# Mutating an antibody Fv against 4a-hydroxytetrahydrobiopterin dehydratase

The target was a bacterial 4a-hydroxytetrahydrobiopterin dehydratase, and the site was a largely helical surface that included its C-terminus. Nothing was measured at the bench: all structures and outcomes were computed.

Target sequence: MSKTIHCVGCEGGIEALPESEIQARIAQYPDWRYDAGKRRLTKTIEFKGFLKTMSFVNAVAWMANREMHHPDLEVSFNRCIVHFQTHAVDGVTENDFICVEKVEALLD

Starting Fv: VH: EVKLEESGGGLVQPGRSMKLSCVASGFPLFIFKMNWVRQSPEKGLEWIAQIGAVFKGDETYYSDSVKGRFTISRDDSKSSVYLQMKNLRSEDMGIYYCTWRLVGFKNWGQGTSVTVSS VL: DVVMTQTPLSLPVSLGDQASISCRSSQSLKSKKRKNRLHWYLQKPGQSPKLLIHRVSNRASGVPDRFSGSGSGTDFTLKISRVEAEDLGVYFCSQKPKGSRTFGGGTKLELK

Backbone model:
């Protein structure tokens, strides 16, 4: 992705957060981690069977559509790995943390 | 737009049963925690019951005041949540709200009134 | 044994006044995975409750910036910088569902 590609409609100057801020904030979510190599926030969640796994996937999908900010998901029979990053800025933004909060609310 | 509409309230004698319904639109019921909260002049707002999302196994939770007497259930094909109330007491009187919870109780219905009187 | 205590129970004001409403929990609302899950609701006369502020200080959509929340642990405050007629009603604080202990007892904001 070239440096000239920007998020269309990213009013207010949405920017990649500095790594020091990411590390400080992700510490508030002990089951989430920051993958500095891939510049994304990641959580792994396990379920008892595929129906429960897919119901969680659909809850995340509904939430992400309302935020207009979507994760990358790795889904198997009993596991979902959720990744948030903002591809347009090749990093983690405030939008990614907003979605982390909402995923945690789903799981609560 | 998310909307919740309760129904099924009314006058009931102590010891009898009543079933409340809540019809939801604007979101799939199975993905969120659905709740009943009641309000009376004496006790204010009181959380009553919750049914979890499918991925949490549709787990049900009840306040101690209603445990064993009330049952929350969900029918996703009708976009509805129910509260079956058995052995009603005067302290169960109040306005019953259906509400869904993500961060805090997001949307509330208008409520349905339950009067327990002989 | 009260878990969520709101003060005052009634708060008479004039329009334009600053108002301050307190919510105190008998135990800290901090948790390992989440900070202070304390929310505020307004119930206007004849209406159902509506979420105003979630997690202490975050205004819900459409809530004017004259509303602010603060606090941590056991002591929380909702402030209204300039009361308007549409702000009148009963304010409730809440924690996660705990039966009768989920909500505070309410604070009625009313005209003098």
């Amino acid at each position: 992705m070239s440096k000239t590609i920007h998020c269309v409609g990213c009013e207010g100057g949405i920017e990649a957060l500095p790594e020091s801020e990411i590390q400080a904030r992700i510490a508030q979510y002990p089951d989430w981690r920051y993958d500095a190599g891939k510049r994304r926030l990641t959580k792994t969640i396990e379920f008892k069977g595929f129906l429960k796994t897919m119901s969680f996937v659909n809850a995340v999908a509904w939430m992400a559509n309302r935020e207009m900010h979507h994760p990358d998901l790795e889904v198997s029979f009993n596991r979902c790995i959720v990744h948030f990053q903002t591809h347009a800025v090749d990093g983690v933004t405030e939008n990614d943390f907003i979605c982390v909060e909402k995923v945690e609310a789903l799981l609560d | 737009e998310v909307k919740l509409e309760e129904s099924g309230g009314g006058l009931v004698q102590p010891g009898r049963s009543m079933k409340l319904s809540c019809v939801a639109s604007g979101f799939p019921l199975f993905i969120f925690k659905m709740n009943w909260v009641r309000q009376s002049p004496e006790k204010g707002l009181e959380w009553i019951a919750q049914i979890g999302a499918v991925f949490k196994g549709d787990e049900t939770y009840y306040s101690d005041s209603v445990k064993g007497r009330f049952t929350i259930s969900r029918d996703d094909s009708k976009s509805s949540v129910y509260l079956q109330m058995k052995n009603l007491r005067s302290e169960d009187m109040g306005i019953y709200y259906c509400t869904w919870r993500l961060v805090g109780f997001k949307n509330w219905g208008q409520g349905t009134s339950v009067t327990v009187s002989s | 044994d009260v878990v969520m205590t709101q003060t005052p129970l009634s708060l008479p004001v004039s329009l334009g006044d600053q108002a301050s409403i307190s919510c105190r929990s008998s135990q800290s609302l901090k948790s390992k995975k989440r900070k202070n899950r304390l929310h505020w609701y307004l119930q206007k006369p004849g209406q159902s409750p509506k979420l105003l502020i979630h997690r202490v200080s975050n205004r819900a959509s459409g809530v004017p910036d004259r509303f602010s929340g603060s606090g941590s642990g056991t002591d929380f405050t909702l402030k209204i910088s300039r009361v308007e007629a549409e702000d009148l009603g009963v304010y409730f604080c809440s924690q996660k569902p705990k039966g009768s202990r989920t909500f505070g007892g309410g604070t009625k904001l009313e005209l003098k």

Numbering runs sequentially along each chain. At the start, VH F27, P28, I31 and F32 gathered around target W62, while VH F55 lay among target F47, F56, L106 and L107. VL R34 and R37 formed salt bridges with target D108, as did VL R55 with target E101.

## Trial 1: VH F32Y

VH F32Y left predicted binding about the same and was not kept. Either ring at this CDR-H1 position rested against target W62 and L106, and the added hydroxyl found no new partner.

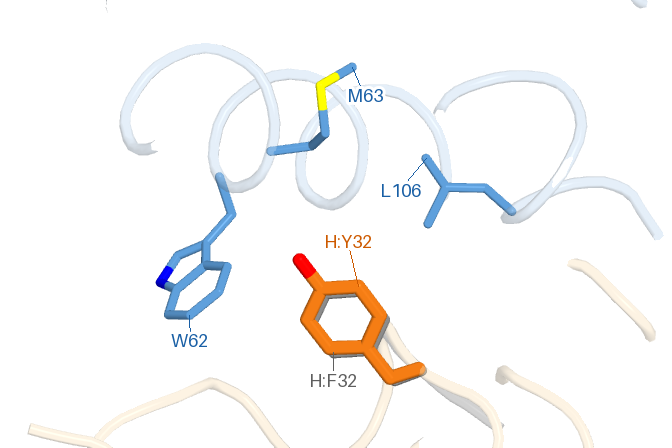
VH F32Y near target W62, M63 and L106, with the old side chain gray, the new one orange and target residues blue. Dashes in these pictures mark polar contacts in a single prediction; a bond that most other predictions lack is treated as absent in the text.

## Trial 2: VL K35R

VL K35R came out level in the prediction, so the parent sequence stood. The CDR-L1 lysine had grazed target Q28, and arginine only brushed target E104, without forming a salt bridge.

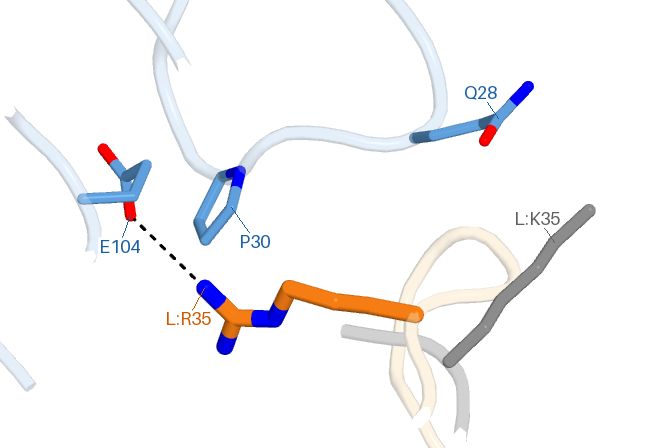
VL K35R with target Q28, P30 and E104.

## Trial 3: VH F55P

VH F55P underperformed in silico and was discarded. In CDR-H2, phenylalanine had contacted target F47, K52, S55, F56, L106 and L107, and its backbone had hydrogen-bonded to target S55. The variant could not be placed reliably. Proline lacks both the aromatic ring and a backbone NH, and either loss may have mattered.

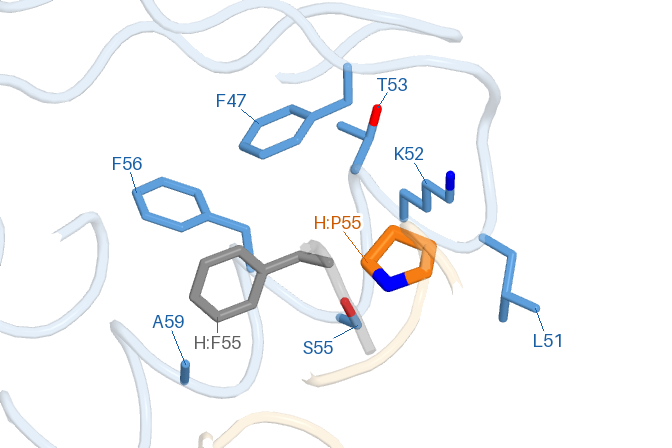
VH F55P laid onto the earlier design's pose, with target F47, K52, S55 and F56.

## Trial 4: VH G57K

VH G57K gave a poorer predicted binder and was dropped. The CDR-H2 glycine had sat just within reach of target K52, whereas the variant's placement was uncertain. Repulsion between the lysines is a plausible cause.

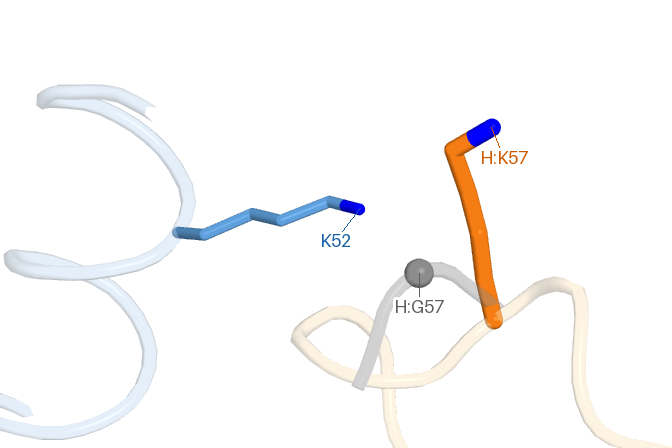
VH G57K with target K52.

## Trial 5: VH F27W/I31L/L102R and VL R55H

VH F27W/I31L/L102R with VL R55H came out behind in the prediction and was set aside. In the parent sequence, VH F27 and I31 met target W62, VH L102 met target A105 and L106, and VL R55 paired with target E101. No dependable complex emerged, and no single mutation could be blamed.

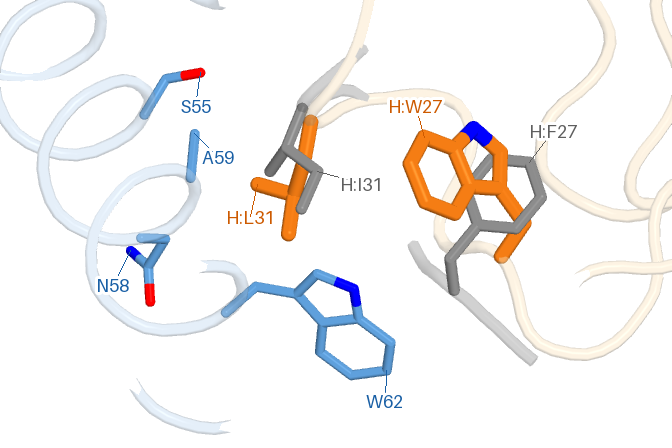
VH I31L and F27W with target S55, N58, A59 and W62.

## Trial 6: VH F55L

VH F55L was a poorer predicted binder, so phenylalanine stayed. The variant had no trustworthy pose. Leucine is hydrophobic and keeps the backbone NH, which suggests that the patch around target F47 and F56 also needed the ring's size or flat shape.

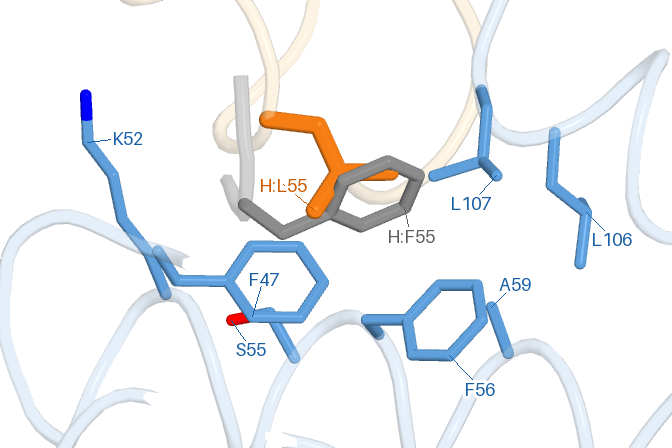
VH F55L with target F47, F56, L106 and L107.

## Trial 7: VH F27W

Alone, VH F27W roughly matched the parent sequence in silico and was not adopted. The larger CDR-H1 ring still leaned on target W62. Elsewhere, VL S57 gained contact with target S2, while VH K106 approached the like-charged target R66, changes that may have offset each other.

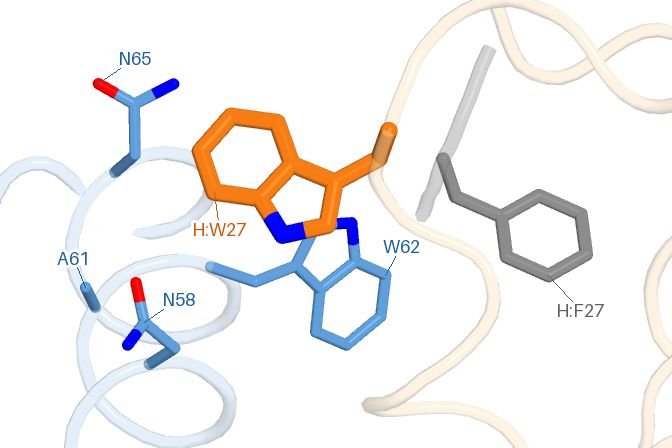
VH F27W with target N58, A61, W62 and N65.

## Trial 8: VH L102Y

VH L102Y outperformed the parent sequence in silico and replaced it. In CDR-H3, leucine had touched target A105 and L106. Tyrosine kept those contacts, reached target W62 and K102, and hydrogen-bonded to the K102 backbone. A long aromatic side chain with a polar tip apparently suited a spot offering both nonpolar surface and a backbone partner.

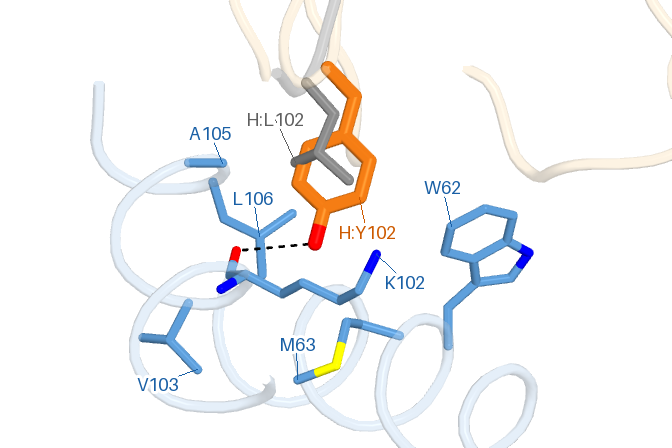
VH L102Y with target W62, K102, A105 and L106.

## Trial 9: VH F32L/G57D/V103D and VL K33N

VH F32L/G57D/V103D with VL K33N came out ahead in the prediction and became the parent sequence. VH D57 lay against target K52 and formed a salt bridge, consistent with the charge argument in trial 4.

VH L32 gave up the contacts with target W62 and L106, and VH D103 only skimmed target A105, where valine had packed. VL N33 grazed target P30, whereas lysine had lacked a steady partner. Elsewhere, VL R59 met target K3, and VH K56 lost a hydrogen bond to the target D108 backbone. The salt bridge is an attractive explanation, but no variant isolated it.

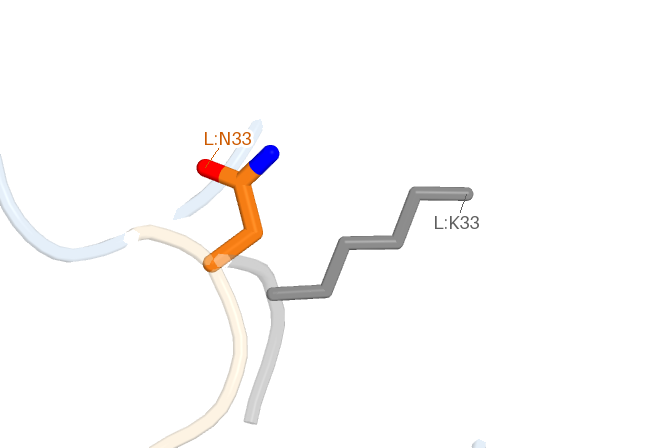
VL K33N, with no target residue near enough to be drawn.

## Trial 10: VH P28D/F30I/R101G and VL N33S

VH P28D/F30I/R101G with VL N33S fell far behind in the prediction and was rejected. VH D28 lost proline's contact with target W62, VH I30 kept little of the packing on target S55 and N58, and VH G101 forfeited arginine's salt bridge to target D108. VL S33 brushed target Q28 and E101 instead of P30. VH Y102 also lost its hold on target K102, so the damage may have had several sources.

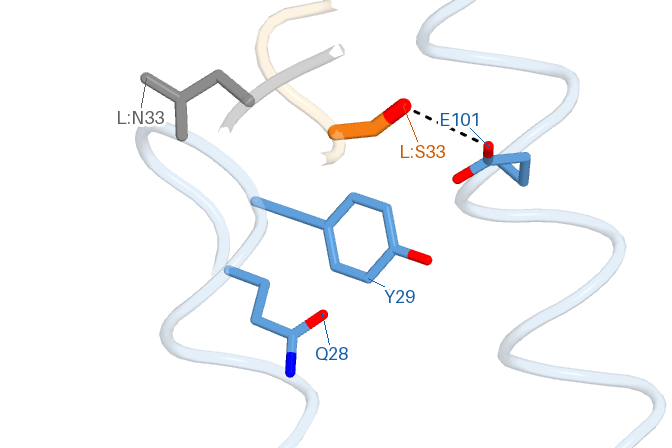
VL N33S with target Q28, Y29 and E101, the old binder laid onto the new pose.

## Trial 11: VH F55W

VH F55W produced a far poorer predicted binder and was not retained. Tryptophan occupied the same patch and kept the backbone hydrogen bond, gaining target K52 and L107 while losing A59. VH I31 parted from target N58, and VL R59 from target K3. The bulkier ring may have shifted the Fv, although the contacts do not explain so large a drop.

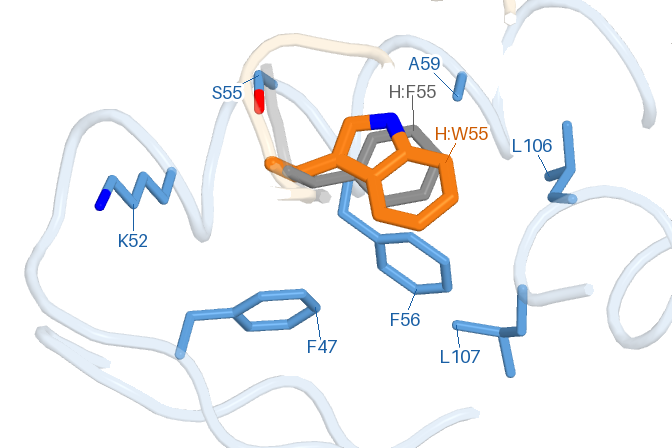
VH F55W with target F47, K52, F56, A59 and L107.

## Trial 12: VH F30I

By itself, VH F30I underperformed in silico and was discarded. The CDR-H1 ring had covered target S55 and N58, but isoleucine scarcely reached S55, and neighboring VH I31 also lost target N58. The branched side chain was probably too short. The steeper decline in trial 10 suggests that the other mutations there added a cost.

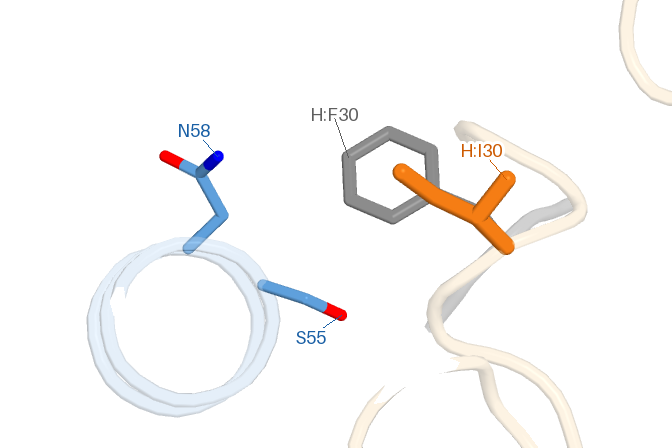
VH F30I with target S55 and N58.

## Trial 13: VH K56L

VH K56L made a better predicted binder and was carried forward. The CDR-H2 lysine had hydrogen-bonded to the backbone of target L107, whereas leucine packed against that residue. VH F55 now reached target L107 too, VH V54 met target K52, and VH R101 added a hydrogen bond to the target D108 backbone. VH D57 lost its packing on target K52 but kept the salt bridge. A nonpolar side chain seemingly seated the loop better at this hydrophobic edge.

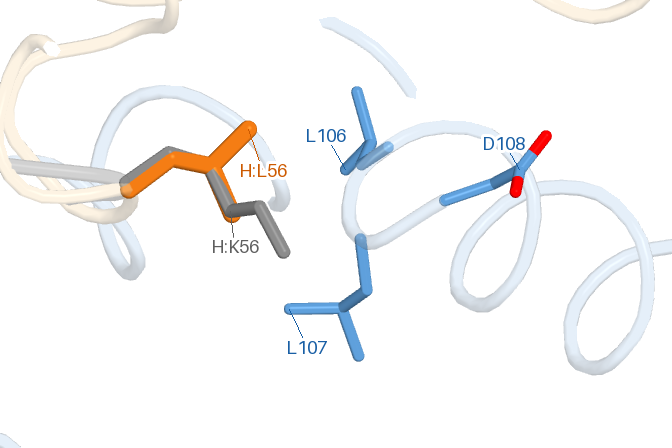
VH K56L with target L106, L107 and D108.

## Trial 14: VH V54L

VH V54L made no clear difference to the prediction, and valine stayed. Both CDR-H2 side chains lay against target K52 and S55. VH D57 gained a salt bridge to target K48 while VH F30 lost target N58, perhaps an even exchange.

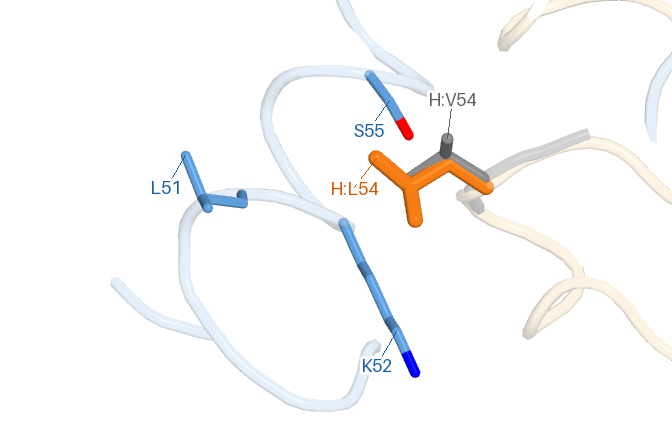
VH V54L with target L51, K52 and S55.

## Trial 15: VH I31F/F55I and VL R37K/N58T

VH I31F/F55I with VL R37K/N58T underperformed heavily in silico and was dropped. VH F31 traded target W62 for S55, and VH I55 no longer reached target A59, L106 or L107. VL K37 lost the salt bridge to target D108 despite keeping the charge, while VL T58 preserved contact with target I5. Earlier results make VH F55I a likely contributor, though its share was not isolated.

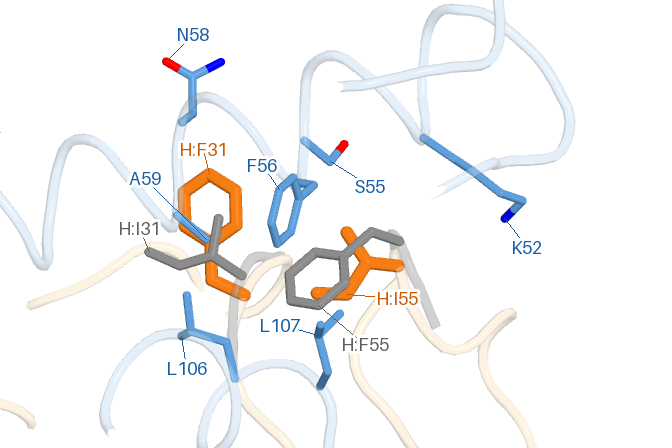
VH F55I and I31F with target S55, F56, N58, A59, L106 and L107.

## Trial 16: VL R101I

VL R101I was on a par with the parent sequence in the prediction and was not kept. Neither side chain at this CDR-L3 position engaged the target consistently, which probably explains the indifference.

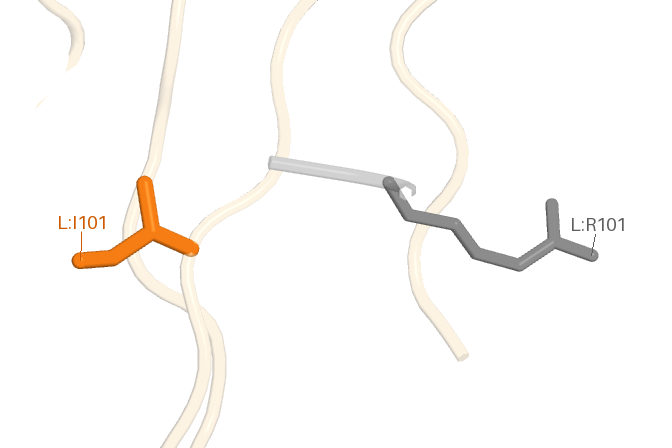
VL R101I, the old binder laid onto the new pose, with no target residue near enough to be drawn.

## The resulting design

The best design came from trial 13 and carried VH F32L/K56L/G57D/L102Y/V103D and VL K33N. It was a far better predicted binder than the starting Fv, with a confidently modelled interface.

Final Fv: VH: EVKLEESGGGLVQPGRSMKLSCVASGFPLFILKMNWVRQSPEKGLEWIAQIGAVFLDDETYYSDSVKGRFTISRDDSKSSVYLQMKNLRSEDMGIYYCTWRYDGFKNWGQGTSVTVSS VL: DVVMTQTPLSLPVSLGDQASISCRSSQSLKSKNRKNRLHWYLQKPGQSPKLLIHRVSNRASGVPDRFSGSGSGTDFTLKISRVEAEDLGVYFCSQKPKGSRTFGGGTKLELK

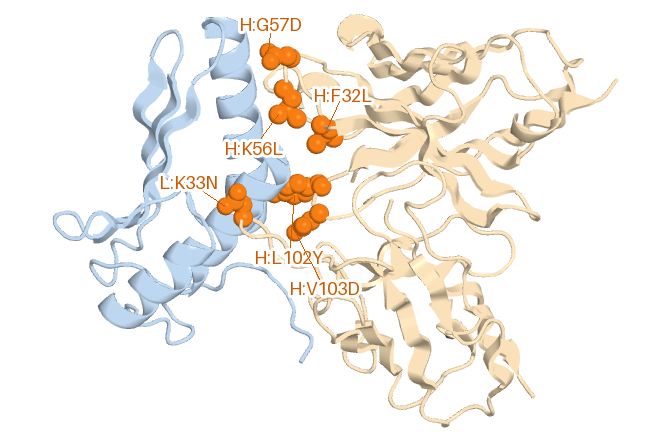
The whole final complex, with the target pale blue, the binder pale orange and side chains that differ from the start as orange spheres.

## What this target wants from a binder

The predictions favored a hydrophobic center supplied by VH: phenylalanine at 55 against target F47, F56, L106 and L107, leucine at 56 beside it, and tyrosine at 102 spanning target W62 and the C-terminal helix. VH F30 and I31 covered the helix from target S55 to W62.

Around that center, the favored design matched charges, pairing VH D57 with target K52, VH R101 and VL R37 with target D108, and VL R55 with target E101. VL S57, N58 and R59 held the target's N-terminus, partly through backbone hydrogen bonds.

The changes to avoid, on these predictions, were smaller or larger side chains at VH 55, isoleucine in place of the ring at VH 30, and lysine at VH 57. Conservative mutations at VH 27, 32 and 54 and at VL 35 were tolerated but brought no predicted gain.